Swaps in a minibinder against a Nif11 domain-containing protein

The target was a Nif11 domain-containing protein, possibly just one domain of it. Its binding site was mostly helical, with a patch of tryptophan, alanine and leucine side chains accompanied by acidic and other polar groups.

Target sequence: MDRQALDEALADRYDADERSRRIVSRQAQDLADSCRIARDLGYPLSVEDVLANLDDAPEGHTLVERWNWWLGALDLSHGGYERFRVRPDVAGLDQSE

Starting minibinder, 66 residues: HRRNRIRFAINLIISFLDLVREYGLDKVLKALFEDDDDDSEESREFRDRLSALLHAIKILIKSLNQ

The predicted pose of the binder on its target:
């Protein structure tokens, strides 16, 4: 999976700061490199797959919240995905709601 | 493979029943069929848990179809 392509796509799709995009893109690359999606779901993780899943998250979620939501769903369905979550305090989560 | 997926499916059903027990069936059904304009912290947490569960079910079903 191309980490730079994902970062550019996230910038186009979400109103997220550079730090959040870099962290999520790094975690997505690590997830793809782990081959866990290929093992559990039967296909390699792509930029399109990441974007489709993040877009399914509840409205009003920040990029980091969408990422952690998706990893939560993966952990519910197959287990072993908690390690790929991003801590909100590390990402500088925006709480202006 | 299939036995592990059945076990995950059972765990998802149990998780759904826990949501119903905690919040009530009426609230779960309302969330599935109506627009949500309640921004309370409790309502947001409920929506996150329900949507994650539904998405996990979607993921599991996709894995069965490969």
């Amino acid at each position: 999976m191309d980490r730079q392509a994902l970062d550019e796509a996230l910038a186009d799709r979400y109103d997220a700061d550079e730090r959040s995009r870099r962290i999520v893109s790094r975690q997505a690359q690590d997830l793809a490199d782990s081959c866990r999606i290929a093992r559990d779901l039967g296909y390699p993780l792509s930029v399109e797959d990441v974007l489709a899943n993040l877009d399914d998250a509840p409205e009003g979620h920040t990029l980091v919240e969408r990422w952690n939501w998706w990893l939560g769903a993966l952990d519910l369905s197959h287990g072993g995905y908690e390690r790929f979550r991003v801590r909100p305090d590390v990402a500088g989560l925006d709480q202006s709601e | 493979h299939r036995r592990n997926r059945i076990r995950f499916a059972i765990n998802l059903i149990i998780s759904f029943l826990d949501l119903v027990r905690e919040y009530g069936l009426d609230k779960v059904l309302k969330a599935l069929f109506e627009d949500d304009d309640d921004d309370s912290e409790e309502s947001r947490e409920f929506r996150d848990r329900l949507s994650a569960l539904l998405h996990a079910i979607k993921i599991l079903i996709k894995s069965l179809n490969q």

In the starting design, helix 3 made most of the contacts. The binder's S51, A52, H55, A56 and I59 covered a largely nonpolar stretch that included target W69, A73, L74, L76 and L41, while binder R44 and K58 formed salt bridges with target E65 and D56, respectively. From helix 1, F8 and L12 reached target L76, S77 and H78.

All structures and outcomes here were computed, by predicting each complex and assessing its interface, and none was measured. Every swap was in the binder, and each mutant was built on and compared with the baseline, meaning the best design up to that point.

1. D48E, A52L and I59P were predicted to impair binding severely. In the baseline, D48 hydrogen-bonded to target H61, A52 lay against target W69, and I59 nestled among target L41, A73 and L74. The mutant could not be placed reliably on the target. Proline was the natural suspect, since it would both shrink a hydrophobic contact and disrupt helix 3, but its effect was not isolated.

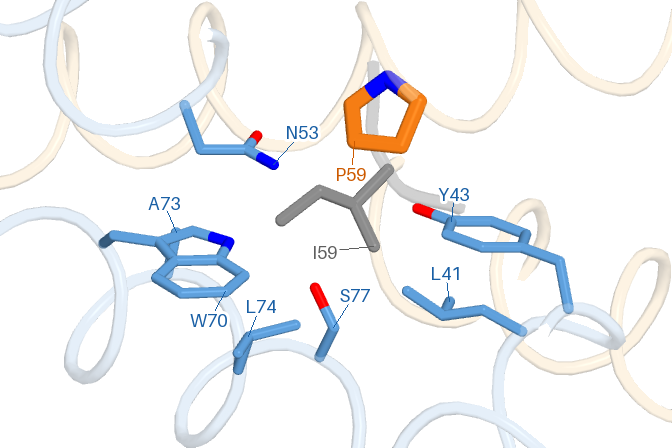
The I59P swap, with the old side chain in gray, the new one in orange, and target residues including L41, A73 and L74 in blue. In every panel, a dashed line is a polar contact in that particular model; the text follows the consensus of the predictions, so the two can differ.

2. D48E, S51E and S63E made predicted binding much weaker. S51 had touched and hydrogen-bonded to target W69, and S63, farther along helix 3, had rested on target L41. No dependable arrangement emerged for the mutant. Longer, negatively charged side chains may have been a poor match for a surface mixing hydrophobic and acidic groups.

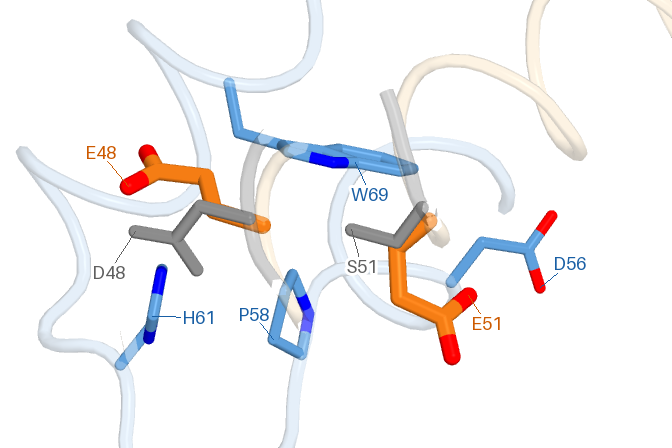
S51E and D48E, shown with target D56, P58, H61 and W69.

3. With S51V, L60T and S63I, predicted binding again fell sharply. Valine lacked the hydroxyl that S51 had offered target W69, and isoleucine added bulk beside target L41. L60 had only grazed target S77 and H78. All three new residues were beta-branched, which might have strained helix 3, although the modelled complex was too uncertain to show a cause.

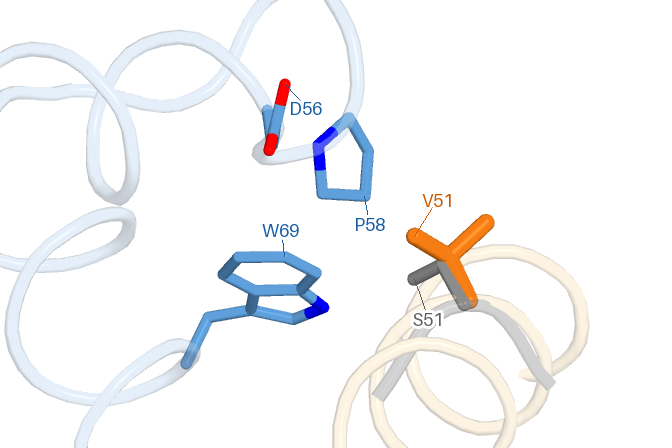
S51V, with the mutant laid onto the earlier design's pose beside target D56, P58 and W69.

4. F8T, H55L and S63W were predicted to impair binding. H55 had occupied a central position, hydrogen-bonding to target N53 and touching target D56, W69 and A73. Leucine could not supply that hydrogen bond, while the other swaps removed a ring from helix 1 and added a large one near target L41. With the binder's placement unresolved, any of these could have mattered.

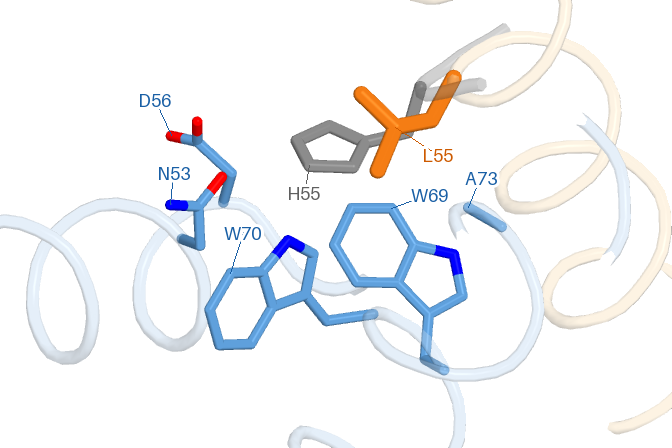
H55L among target N53, D56, W69, W70 and A73.

5. R44A and L60M left predicted binding essentially unchanged, and the starting design remained the baseline. Alanine gave up R44's hydrogen bond to target H61 and its salt bridge to target E65, while M60 merely brushed target S77. That salt bridge therefore seemed to contribute little, as is common when water competes for the charges.

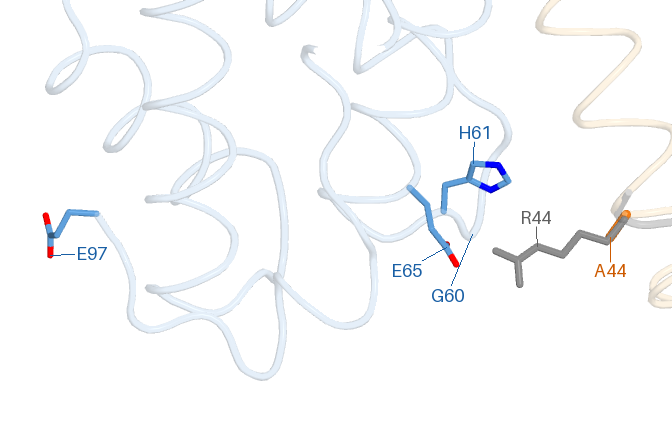
R44A, shown with target G60, H61 and E65.

6. Predicted binding was weaker with H55Y and A56S. The small A56 had fitted against target A73, L76 and S77, and serine brought a hydroxyl to that mostly nonpolar spot. Tyrosine may also have been too large for the histidine's place by target N53 and W69. The prediction gave no trustworthy geometry for checking either idea.

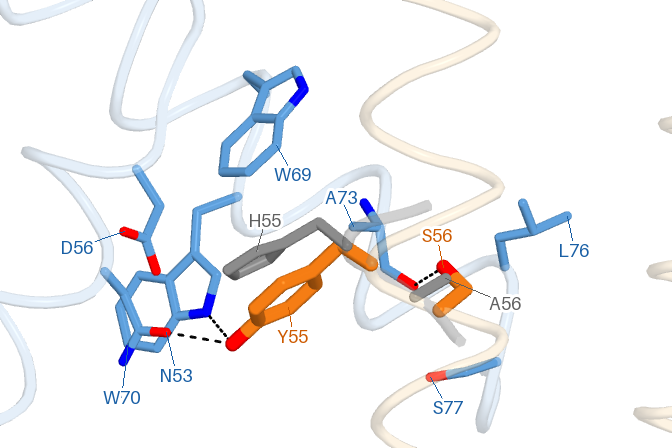
H55Y and A56S, with target residues including N53, W69, A73 and L76.

7. F8R, L29I and H55K were predicted to improve binding, and all three entered the baseline. K55 kept the hydrogen bond to target N53 and the contacts with target W69 and A73, and added a salt bridge to target D56. Lysine plausibly suited this spot because it offered a hydrocarbon stem to the nonpolar groups and a charged tip to the acid. R8 hydrogen-bonded to the backbone of target H78, whereas position 29, in helix 2, made no lasting target contact before or after. Binder A56 and L60 also gained backbone hydrogen bonds to target S77, so the benefit may have had several sources.

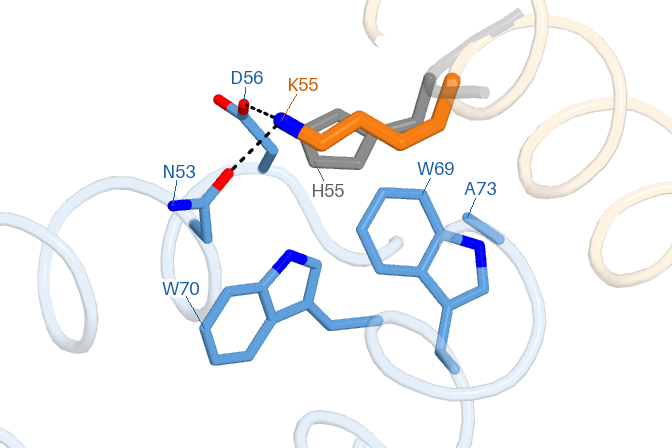
H55K among target N53, D56, W69, W70 and A73.

8. R8F, K55Y and S63E weakened predicted binding greatly. They removed the arginine that had bonded to target H78, the lysine that had paired with target D56, and a serine that in this baseline also hydrogen-bonded to target H78. The mutant found no convincing position on the target, perhaps because so many polar interactions were disturbed together.

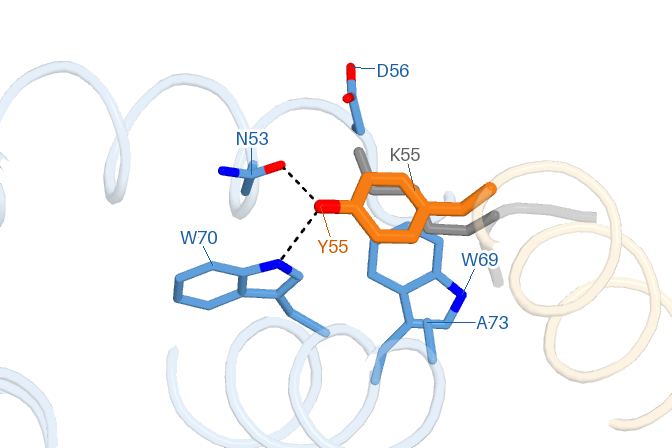
K55Y, shown with target N53, D56, W69, W70 and A73.

9. S51M, A56Y and Q66G were predicted to impair binding heavily. Methionine replaced the hydroxyl beside target W69, and glycine removed the terminal side chain that had leaned on target L41. Tyrosine probably needed far more room than A56 had against target A73, L76 and S77, though the model was too uncertain to confirm crowding.

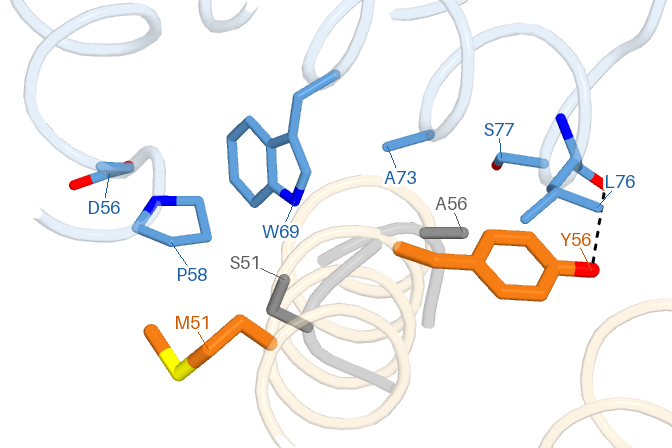
A56Y and S51M, with target residues including W69, A73, L76 and S77.

10. S51T and A52R gave stronger predicted binding and were carried forward. T51 preserved the hydrogen bond and contact with target W69 and also reached target P58. Where A52 had touched only target W69, R52 extended across target W69, G72, A73 and L76. It formed no salt bridge, so any benefit probably came from covering more surface. Together these gains apparently outweighed the loss of the backbone hydrogen bonds from binder A56 and L60 to target S77.

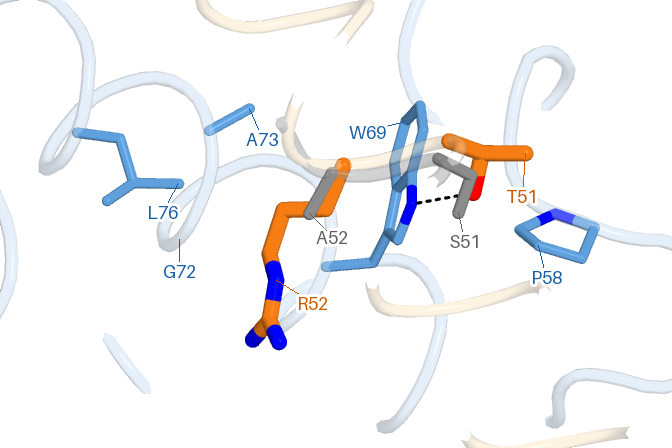
A52R and S51T, shown with target P58, W69, G72, A73 and L76.

11. Predicted binding was far weaker after A56H, I59Q and Q66M. A56 and I59 had together covered target L41, A73, L74, L76 and S77, and Q66 had hydrogen-bonded to the backbone of target L41. The new contacts could not be read with confidence, but a bulky histidine and a polar glutamine were likely ill-suited to that close, mainly hydrophobic fit.

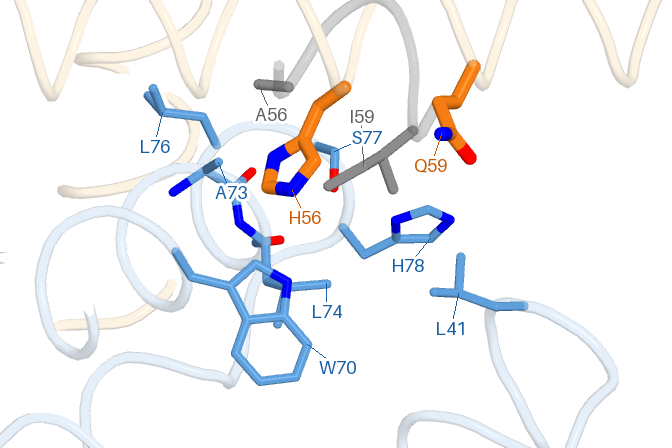
I59Q and A56H, with the mutant laid onto the earlier design's pose near target L41, A73, L74 and L76.

12. L12M, D48T and S63A were predicted to impair binding. M12 touched target S77, whereas L12 had met target L76. T48 retained the aspartate's interactions with target H61, and A63 lost the hydrogen bond to target H78, keeping only glancing contacts. Binder A56 regained its backbone hydrogen bond to target S77, but the lost leucine pairing or serine hydroxyl may have counted for more.

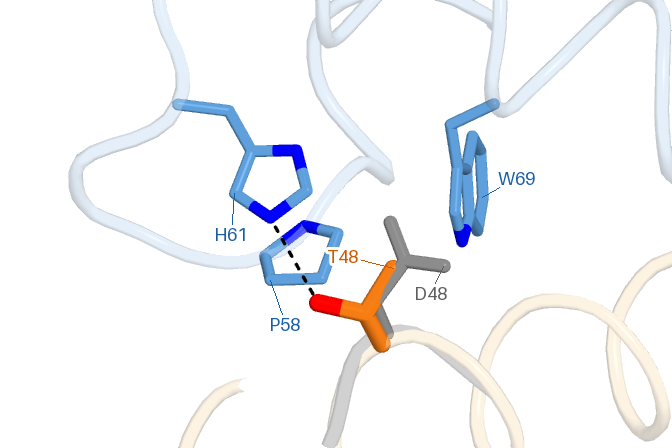
D48T, shown with target P58, H61 and W69.

13. With N4R, S15E and L60F, predicted binding was stronger, and this mutant became the baseline. Neither N4 nor S15 had engaged the target consistently. Now R4 hydrogen-bonded to the backbone of target H78, despite lying near the like charge of target R39, and E15 lay against target L76. F60 and binder A56 made backbone hydrogen bonds to target S77, although A56 lost its packing there, and binder Q66 gained a bond to the backbone of target G42. Fuller use of helix 1 was one plausible reason for the gain.

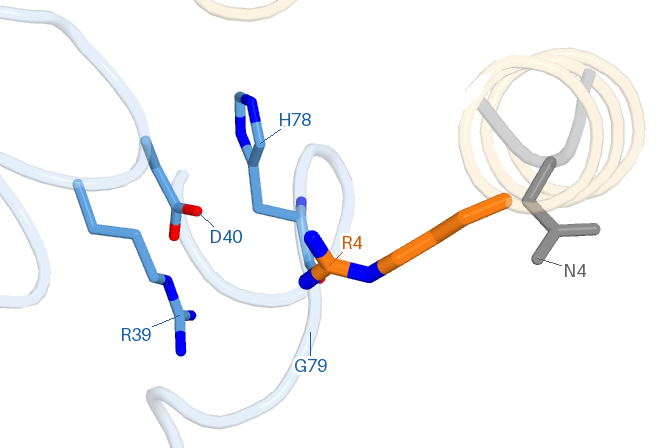
N4R, shown with target R39, D40, H78 and G79.

14. R8I, A31L and D48S led to weaker predicted binding. In the baseline, R8 hydrogen-bonded to the backbone of target D75 and L76 and lay along target S77 and H78; isoleucine kept only the contact with S77. Binder Q66 also lost its bond to the backbone of target D40. S48 still hydrogen-bonded to target H61 and added a backbone bond to target W69, while position 31, in helix 2, had no regular target partner in either design.

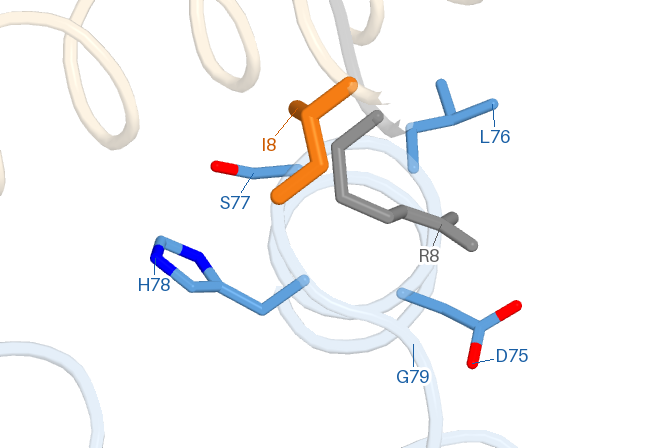
R8I, shown with target D75, L76, S77, H78 and G79.

15. R8I, D35E and D48S made no appreciable difference to predicted binding and were not kept. I8 and S48 behaved as in the previous mutant, the loop position 35 stayed out of the interface, and binder Q66 lost its bonds to the backbone of target D40 and G42. R8's hydrogen bonds thus seemed dispensable, at least alongside D48S. The contacts did not explain why this mutant fared better than the one carrying A31L.

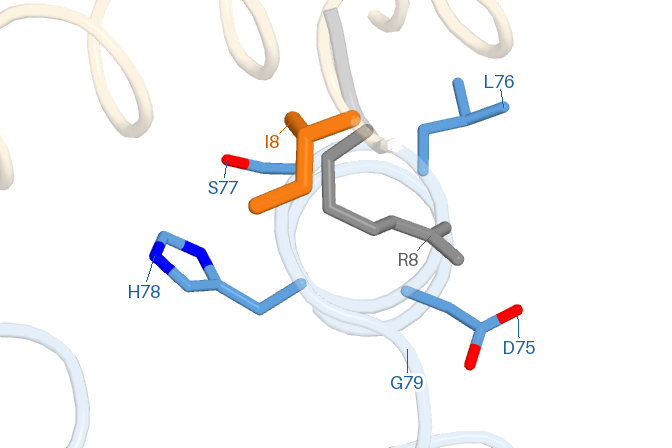
R8I beside the target stretch from D75 to G79.

16. R8I with F46N was predicted to impair binding severely. I8 still touched target S77 and H78 but lacked the arginine's hydrogen bonds. Binder Q66 again lost its bonds to target D40 and G42, and binder R4 no longer sat near target R39. Position 46, in helix 3, had no persistent target contact with either side chain. Since R8I had been tolerated once, F46 may have been supporting the binder's own fold, but that was not tested separately.

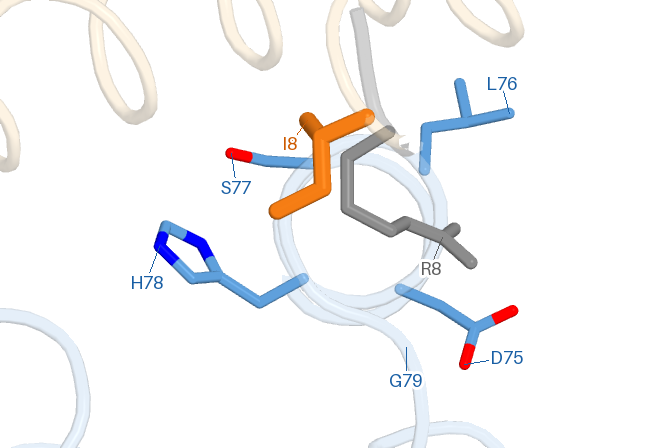
R8I, with target residues including D75, L76, S77 and H78.

The best design overall was mutant 13, whose predicted binding was much stronger than the starting design's and whose interface was modelled with confidence. It carried N4R, F8R, S15E, L29I, S51T, A52R, H55K and L60F.

Final sequence: HRRRRIRRAINLIIEFLDLVREYGLDKVIKALFEDDDDDSEESREFRDRLTRLLKAIKIFIKSLNQ

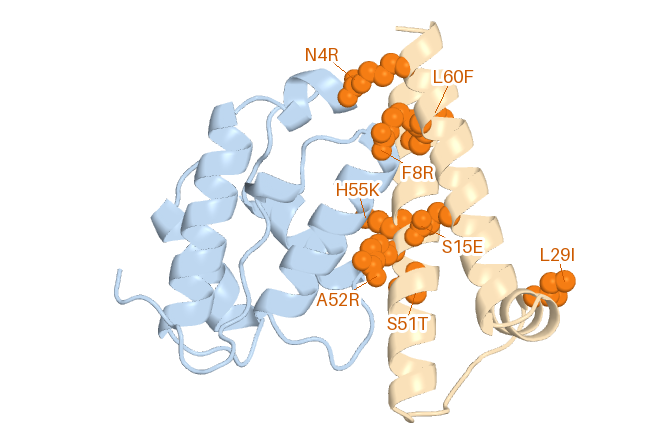
The whole final complex, with the target in pale blue, the binder in pale orange, and side chains that differ from the start as orange spheres.

For this target, the predictions favored a helix laid across the nonpolar patch, with binder positions 51, 52, 55, 56 and 59 at its center. They preferred a small hydroxyl-bearing residue at 51 beside target W69, a long arginine at 52 reaching to target L76, and a lysine at 55 meeting target N53 and D56. Alanine at 56 and isoleucine at 59 completed the hydrophobic fit. Around that center, the favored design used serine at 63 to bond to target H78, leucine at 12 against target L76, and hydrogen-bond donors at 4, 8 and 66 to engage the target's backbone. The salt bridge from binder position 44 appeared optional.

The predictions disfavored mutants with proline or a polar residue at 59, anything larger than alanine at 56, leucine or tyrosine at 55, no hydroxyl at 51 or 63, or asparagine in place of the binder's F46. Because the swaps always came in groups, these preferences were patterns across mutants, and none was established for a single residue alone.